The target was a sensor histidine kinase from Streptococcus.

Target sequence: MSVSLTYLSDILLTVDSSLDLDSLSPVTQSTLSMVLRELANNVIKHSKADSCQIRLSRNRGIILEFEDDGCGFKEVTGQELQSIRERLSLVDGDLEILSQSHPTIIRVHLKEGGKA

Starting minibinder: PKIFRFTFRLKLALAEDDDDDGYFEHILEADDDDDDERARRRFYRFLYPFVYDLAIERRREFRRRR

The predicted pose of the binder on its target:
């Protein structure tokens, strides 16, 4: 009991996946991880979310859906999401905004091009 | 097809001590569901950069209110 802790916040992160991460190529895994990191910096920063859900599935490629319960971002600007779109273009993927707020839902789609 | 479902509770705390500023600590807790522990560990590693950035932003927000 020599260290005093001040509680700041509690965030629930839910992951639902119909695919095994080991079934994804390293490039696909790296791309998805980087997209999530960009979402944290560009979306969650503005939304004050208390919970996030990440959904992974396979449907004509790899689908990552990100959902949070925050207030969303005030404007959908090409600038904030453009860096994600540019990274996705390197692997022939794309990004859709399914909902801007209450909740924020973003879908990323990567084509199955990693198979030999 | 196997379905993986995990819930992680990210606890963000600032330690107050007598040295400097507090330090930032984050803790991931999984539900006590008896899922595939191997898959949970894989998803945790996959999510770690996202969790780290989220924790930093929450600390900035807290300090901004002071």
């Amino acid at each position: 009991m020599s260290v005093s802790l001040t509680y700041l916040s509690d965030i629930l992160l839910t992951v639902d996946s119909s695919l095994d991460l080991d079934s994804l190529s390293p490039v696909t895994q790296s791309t998805l991880s980087m997209v999530l990191r960009e979402l944290a910096n560009n979306v969650i920063k503005h939304s004050k979310a208390d919970s996030c859900q990440i959904r992974l599935s396979r449907n004509r490629g790899i689908i990552l859906e990100f959902e949070d319960d925050g207030c969303g971002f005030k404007e959908v600007t090409g600038q904030e999401l453009q860096s994600i779109r540019e990274r996705l273009s390197l692997v022939d993927g794309d990004l859709e905004i399914l909902s801007q707020s209450h909740p924020t839902i973003i879908r990323v789609h990567l084509k199955e091009g990693g198979k030999a | 097809p196997k379905i993986f479902r995990f819930t992680f509770r990210l606890k963000l705390a600032l330690a107050e001590d007598d040295d400097d500023d507090g330090y930032f600590e984050h803790i991931l807790e999984a539900d006590d569901d008896d899922d595939d522990e191997r898959a949970r560990r894989r998803f945790y590693r996959f999510l770690y950069p996202f969790v780290y950035d989220l924790a930093i932003e929450r600390r900035r927000e807290f300090r901004r209110r002071r």

All structures and outcomes here come from computation, and no affinity was measured.

## Variant 1

Under A to R at position 15, R to Y at 42 and L to I at 47, predicted affinity went down. On the binder's helix, R42 had formed a salt bridge with target D22 and a hydrogen bond with Q29. Y42 lay against V15, S17, L21 and L56 instead, while I47 still met L13. Losing the charge pair may have outweighed the new packing. The starting design remained the current lead.

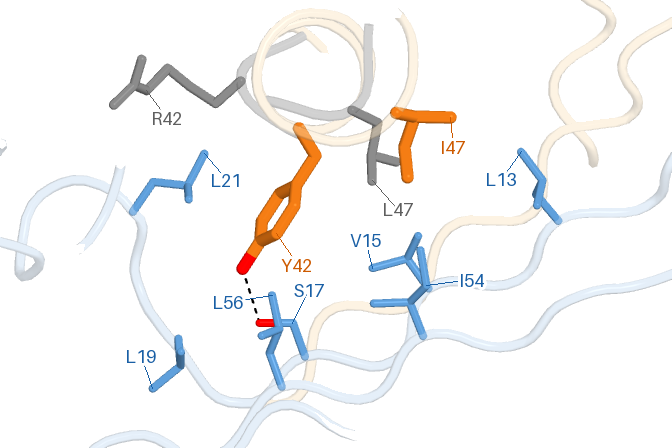
R to Y at 42 and L to I at 47 near target L13, V15 and L21, with old side chains gray, new ones orange and target residues blue. In every panel, a dashed line is a polar contact in that particular model; the description keeps to bonds found in a majority of the models.

## Variant 2

With L to T at position 10, L to M at 12 and A to Y at 13, predicted affinity stayed about where it was. All three sat on the binder's first strand, which paired with a target strand through backbone hydrogen bonds. T10 lost side-chain contact with target I11, M12 picked it up, and Y13 reached L5, T6 and Y7. Gains and losses perhaps canceled, and none was kept.

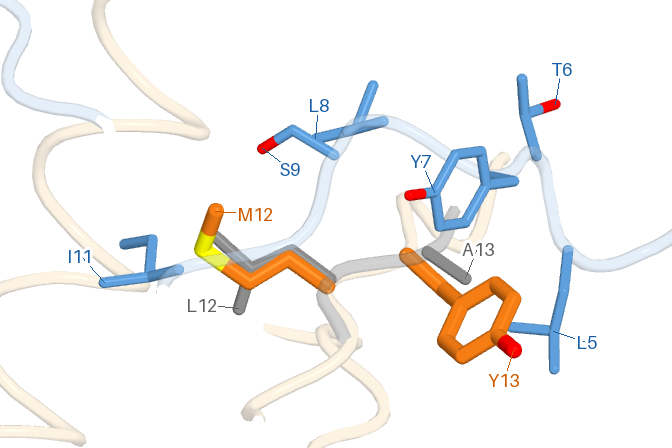
L to M at 12 and A to Y at 13 beside target L5, Y7 and I11.

## Variant 3

Next came R to D at position 9, E to P at 25 and F to D at 50, which greatly worsened predicted binding. No reliable complex emerged, so the causes are inferred. Binder F50 had nestled among target L13, L36, A40, I44 and F66, a greasy site ill suited to a charge. D9 also replaced the partner of target D10 with a like charge, and proline could have disturbed the binder's second strand.

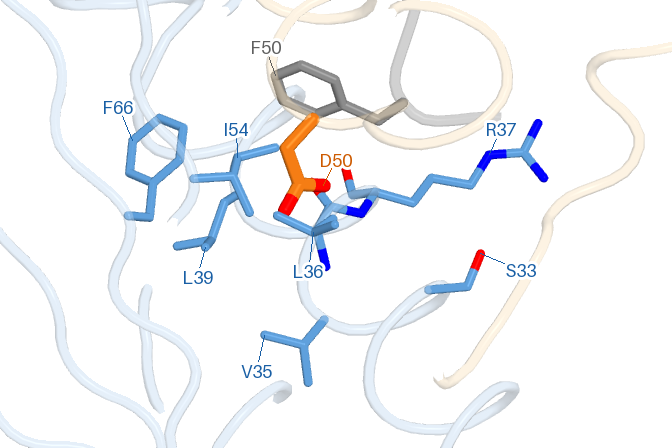
F to D at 50, overlaid on the earlier pose near target L36, I54 and F66.

## Variant 4

A variant with R to L at position 5, F to H at 8 and L to F at 14 was predicted to bind far more loosely. In the current lead, these strand residues had supplied a salt bridge to target D16, packing against V15 and packing against L8, respectively. The variant could not be placed convincingly, leaving the culprit unclear.

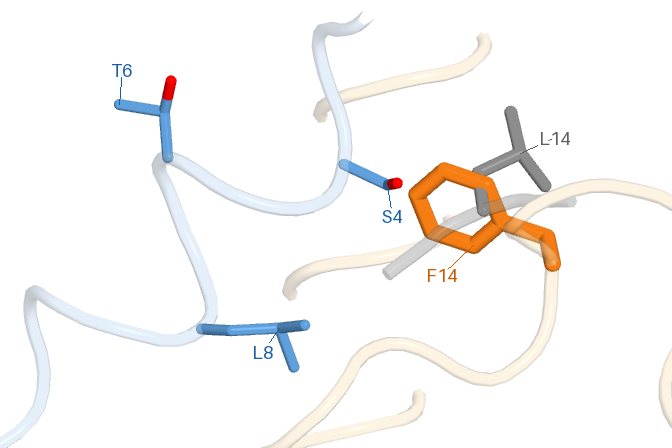
L to F at 14 beside target S4, T6 and L8.

## Variant 5

Carrying A to S at position 13, E to A at 57 and F to Y at 62, the binder was predicted to hold the target more tightly. S13 only brushed the target strand. On the helix, A57 gave up the glutamate's contact with target K45, and Y62 stayed against L8. Binder F8 gained contact with target L13, and F46 with Q29, but the contacts offered no clear explanation. This became the current lead.

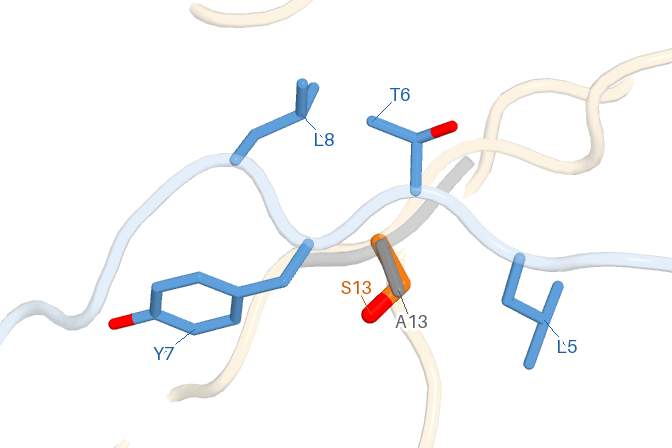
A to S at 13 beside target L5, T6, Y7 and L8.

## Variant 6

Per the model, F to R at position 4, A to Y at 15 and G to F at 22 probably enhanced recognition. R4 kept the backbone bond to target S17 but shed the phenylalanine's packing. Toward the strand's other end, Y15 covered target V3 and L5, which alanine had only grazed, and second-strand F22 just reached L8. Extra hydrophobic coverage may have helped. All three were carried forward.

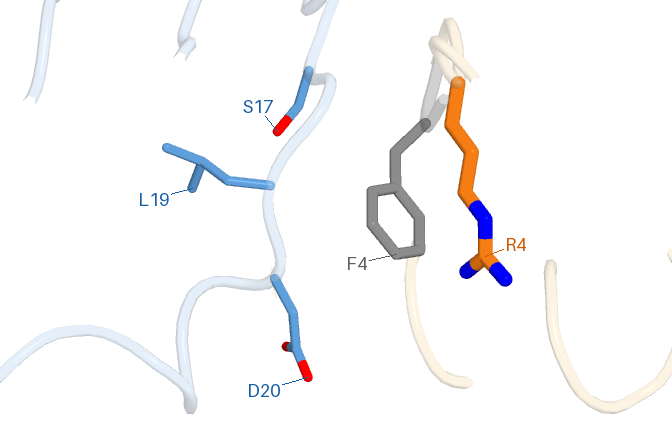
F to R at 4 near target S17, L19 and D20.

## Variant 7

Under K to Q at position 2, K to R at 11 and L to V at 54, predicted affinity dropped. Position 2 remained peripheral, and R11 added a salt bridge to target D10. On the helix, L54 had touched target I11, A40 and I44, but the shorter valine no longer reached I11. That gap plausibly cost more than the salt bridge returned.

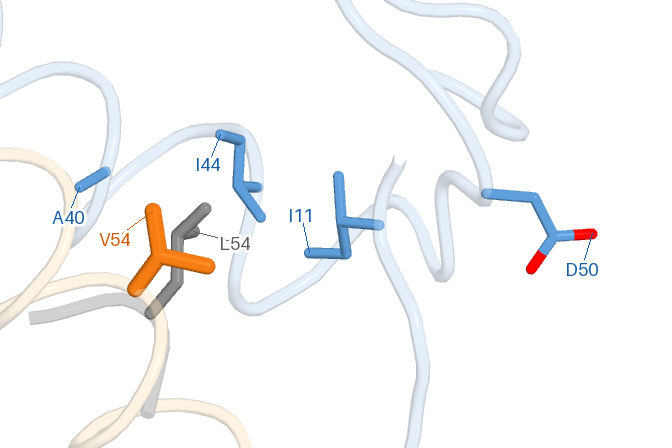
L to V at 54 among target I11, A40 and I44.

## Variant 8

With K to R at position 2, L to R at 14 and Y to E at 62, predicted affinity fell. R14 preserved the backbone bond to target T6 and contact with L8, while E62 lost most of the tyrosine's hold on both. Surrounding the hydrophobic L8 with charges was a likely liability.

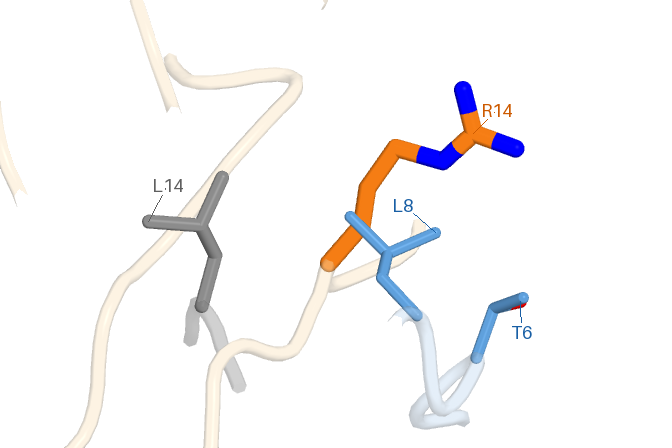
L to R at 14 beside target T6 and L8.

## Variant 9

The helix substitutions R to H at position 42, L to F at 47 and V to T at 51 worsened predicted binding. F47 reached target V15, L36, I54 and L56, and T51 remained marginal. H42 hydrogen-bonded to target D22 but lost the salt bridge and the bond to Q29. As in variant 1, added packing apparently could not make up for the arginine.

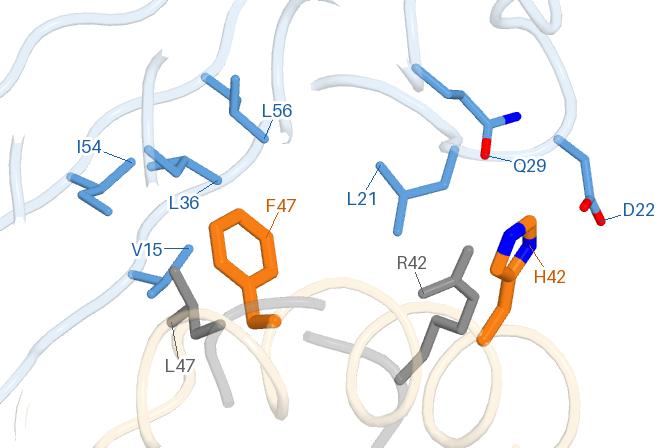
R to H at 42 and L to F at 47 near target V15, D22, Q29 and L36.

## Variant 10

Combining F to Q at position 6, L to M at 10 and F to L at 50 gave a binder predicted to be far looser. The strand slipped out of register: position 6 paired with target S17 instead of V15, and position 10 with L13 instead of I11. Of the pocket that binder F50 had filled, L50 retained only A40. A smaller anchor may have allowed the shift, though the strand substitutions could also have driven it.

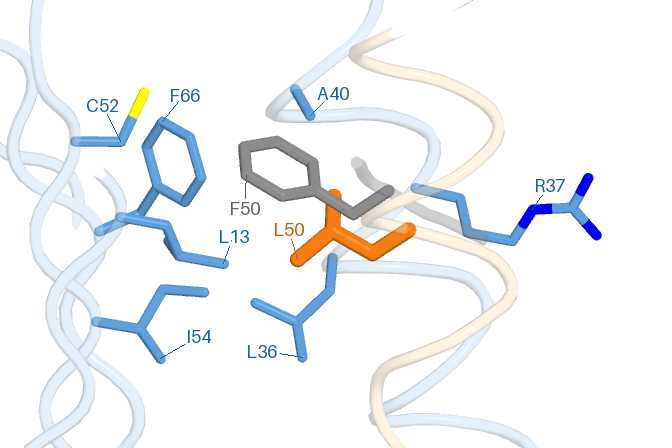
F to L at 50 near target L13, L36, A40 and F66.

## Variant 11

Given F to Y at position 8, L to F at 14 and P to N at 49, the binder was expected to bind much like the current lead. Y8 still met target L13 and V15, F14 stayed on L8 and added packing with T6, and N49 remained against R37. Nothing was kept, but the tolerance of F14 suggested that the other substitutions had sunk variant 4.

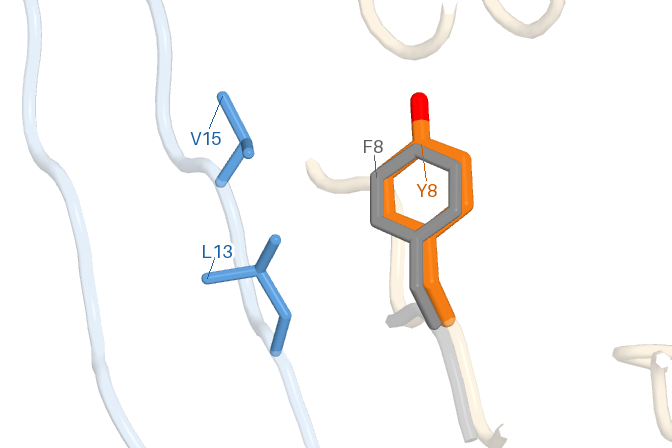
F to Y at 8 beside target L13 and V15.

## Variant 12

In the model, F to M at position 6, L to F at 54 and Y to I at 62 probably impaired recognition. M6 added packing against target V15, F54 traded A40 for A49, and I62 kept L8 but lost T6. The ring at 54 may have fitted less well than leucine, or the tyrosine at 62 may have been missed.

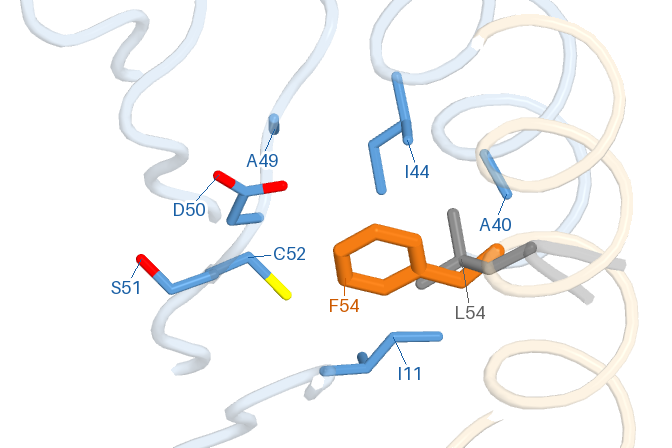
L to F at 54 near target I11, A40, I44 and A49.

## Variant 13

Under F to N at position 46, P to E at 49 and F to D at 50, predicted affinity went down sharply. No credible binding arrangement was found. Binder F46 had covered target L21, Q29, L32, S33 and L36, next to the F50 pocket. Making both anchors small and polar probably removed the helix's hydrophobic grip.

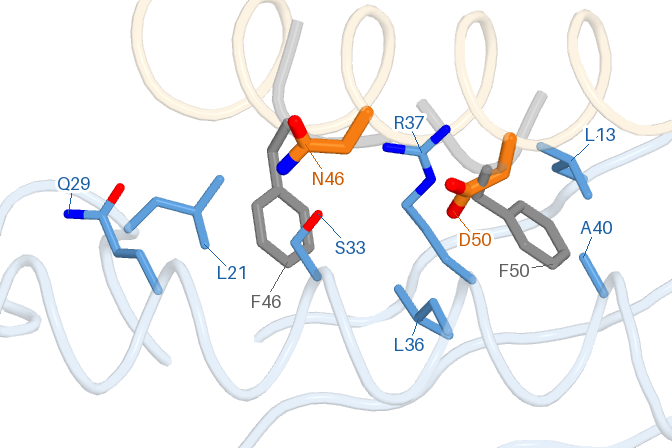
F to N at 46 and F to D at 50, overlaid on the earlier pose near target L13, L21 and L36.

## Variant 14

With K to T at position 2, L to M at 12 and L to R at 54, predicted affinity fell steeply. T2 stayed peripheral and M12 kept its backbone bonds. R54, however, found no stable partner where leucine had met target I11, A40 and I44, and binder F50 lost L13 and L36. Since M12 had been tolerated in variant 2, the charge at 54 was the likelier cause.

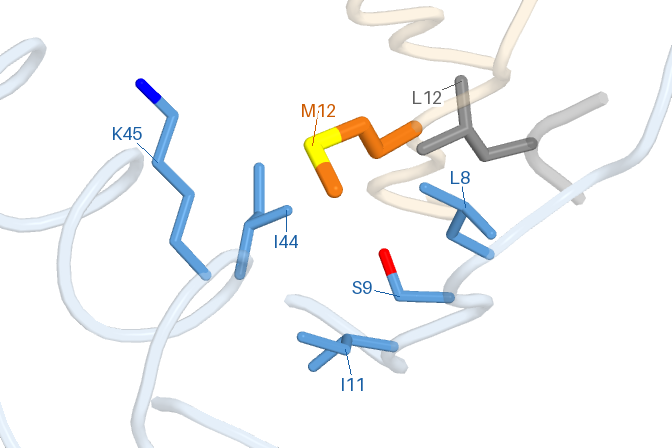
L to M at 12 near target L8, I11 and I44.

## Variant 15

Then came K to E at position 11, L to A at 12 and R to K at 42, which severely weakened predicted binding. K42 preserved the salt bridge to target D22, though not the bond to Q29. Positions 11 and 12 both came away, losing packing on target Y7, L8 and I11 and backbone bonds to L8 and S9. Repulsion between E11 and target D10, plus alanine's small size, could explain the local unzipping.

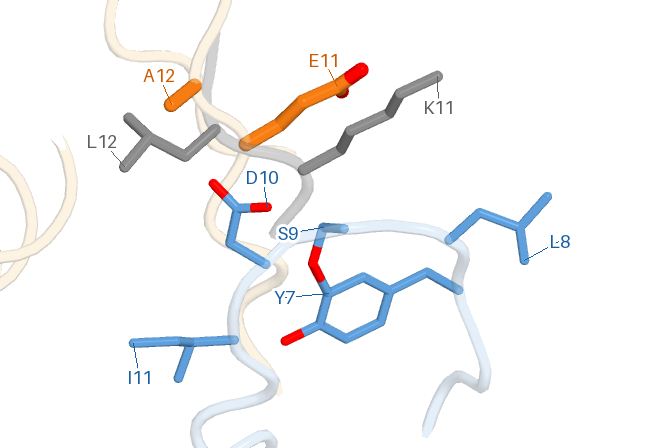
K to E at 11 and L to A at 12 beside target Y7, L8, D10 and I11.

## Variant 16

The combination of P to A at position 1, E to A at 16 and L to R at 54 was predicted to be much looser. Position 1 had hardly been involved, and A16 kept its backbone bond to target S4 while losing side-chain packing. R54 abandoned the hydrophobic patch and sat near the similarly charged target K45, again pointing to arginine as a poor fit there.

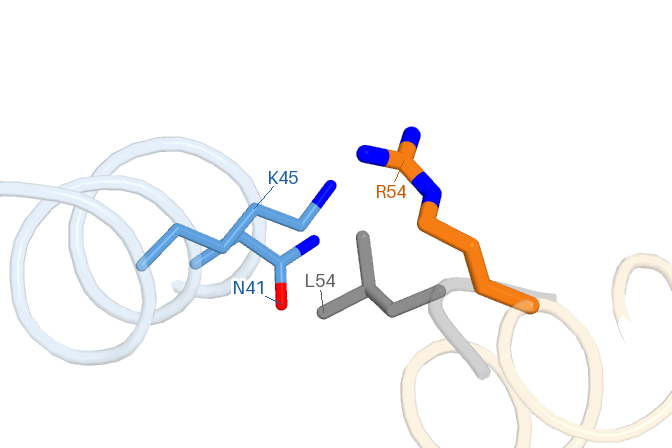
L to R at 54 near target N41 and K45, with the old binder overlaid on the new pose.

## Variant 17

With the strand substitutions F to Y at position 6, K to R at 11 and L to I at 12, the binder was predicted to bind more tightly. Y6 and I12 preserved their predecessors' contacts, and β-branched isoleucine generally suits a strand. R11 stayed against target Y7 and added a salt bridge to D10, as in variant 7 but now with binder L54 intact. Credit could not be divided, and all three entered the current lead.

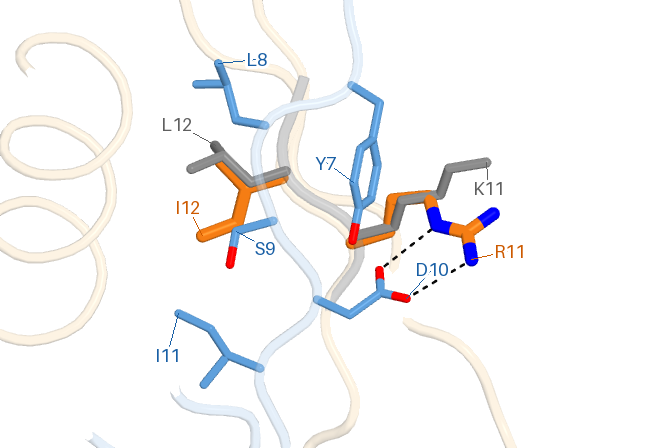
K to R at 11 and L to I at 12 beside target Y7, L8, D10 and I11.

## Variant 18

According to the model, I to R at position 3, F to M at 43 and Y to R at 48 probably hurt recognition. In the N-terminal loop, R3 touched target S18 instead of D16. On the helix, M43 kept target V15 and L21 but lost S17, perhaps filling the space less fully than a ring. Position 48 made no lasting contact either way.

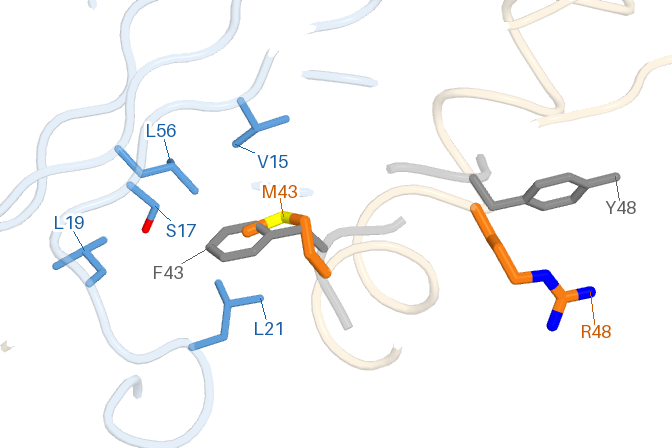
F to M at 43 and Y to R at 48, with target V15, S17 and L21.

## What the target wants

The best design was variant 17, which included the substitutions from variants 5 and 6 and was predicted to bind far better than the start.

Final sequence: PKIRRYTFRLRISLYEDDDDDFYFEHILEADDDDDDERARRRFYRFLYPFVYDLAIARRREYRRRR

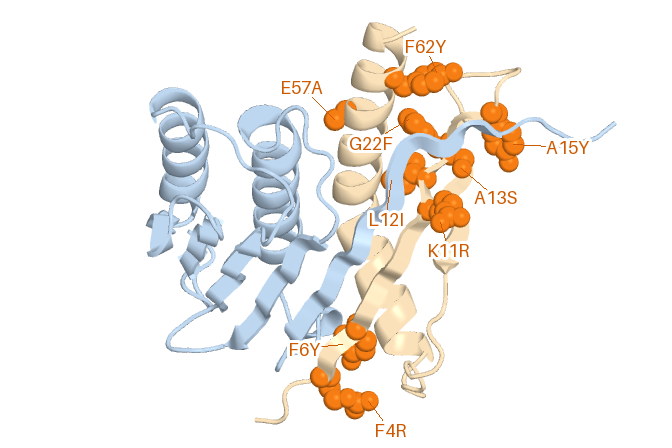
The final complex, with the target pale blue, the binder pale orange and side chains that differ from the start as orange spheres.

The predictions favored a binder strand, positions 4 to 16, paired in register with target S17 through S4. Along it, they favored an aromatic at 8 against target L13, sizeable hydrophobics at 12 and 14 around L8, tyrosine at 15 over V3 and L5, and arginines at 5 and 11 facing D16 and D10.

On the binder's helix, they favored phenylalanines at 43, 46 and 50 across the hydrophobic surface around target V15, L21, L36 and F66, leucine at 54 between I11, A40 and I44, and tyrosine at 62 on T6 and L8. At the edges, binder R42 paired with target D22 and Q29, and binder D53 with R37 and N41.

Because substitutions came in groups, these preferences are inferences. The predictions argued most against charges at 50 or 54, smaller anchors at 46 or 50, an acidic 11 beside a trimmed 12, and giving up R42 for extra packing.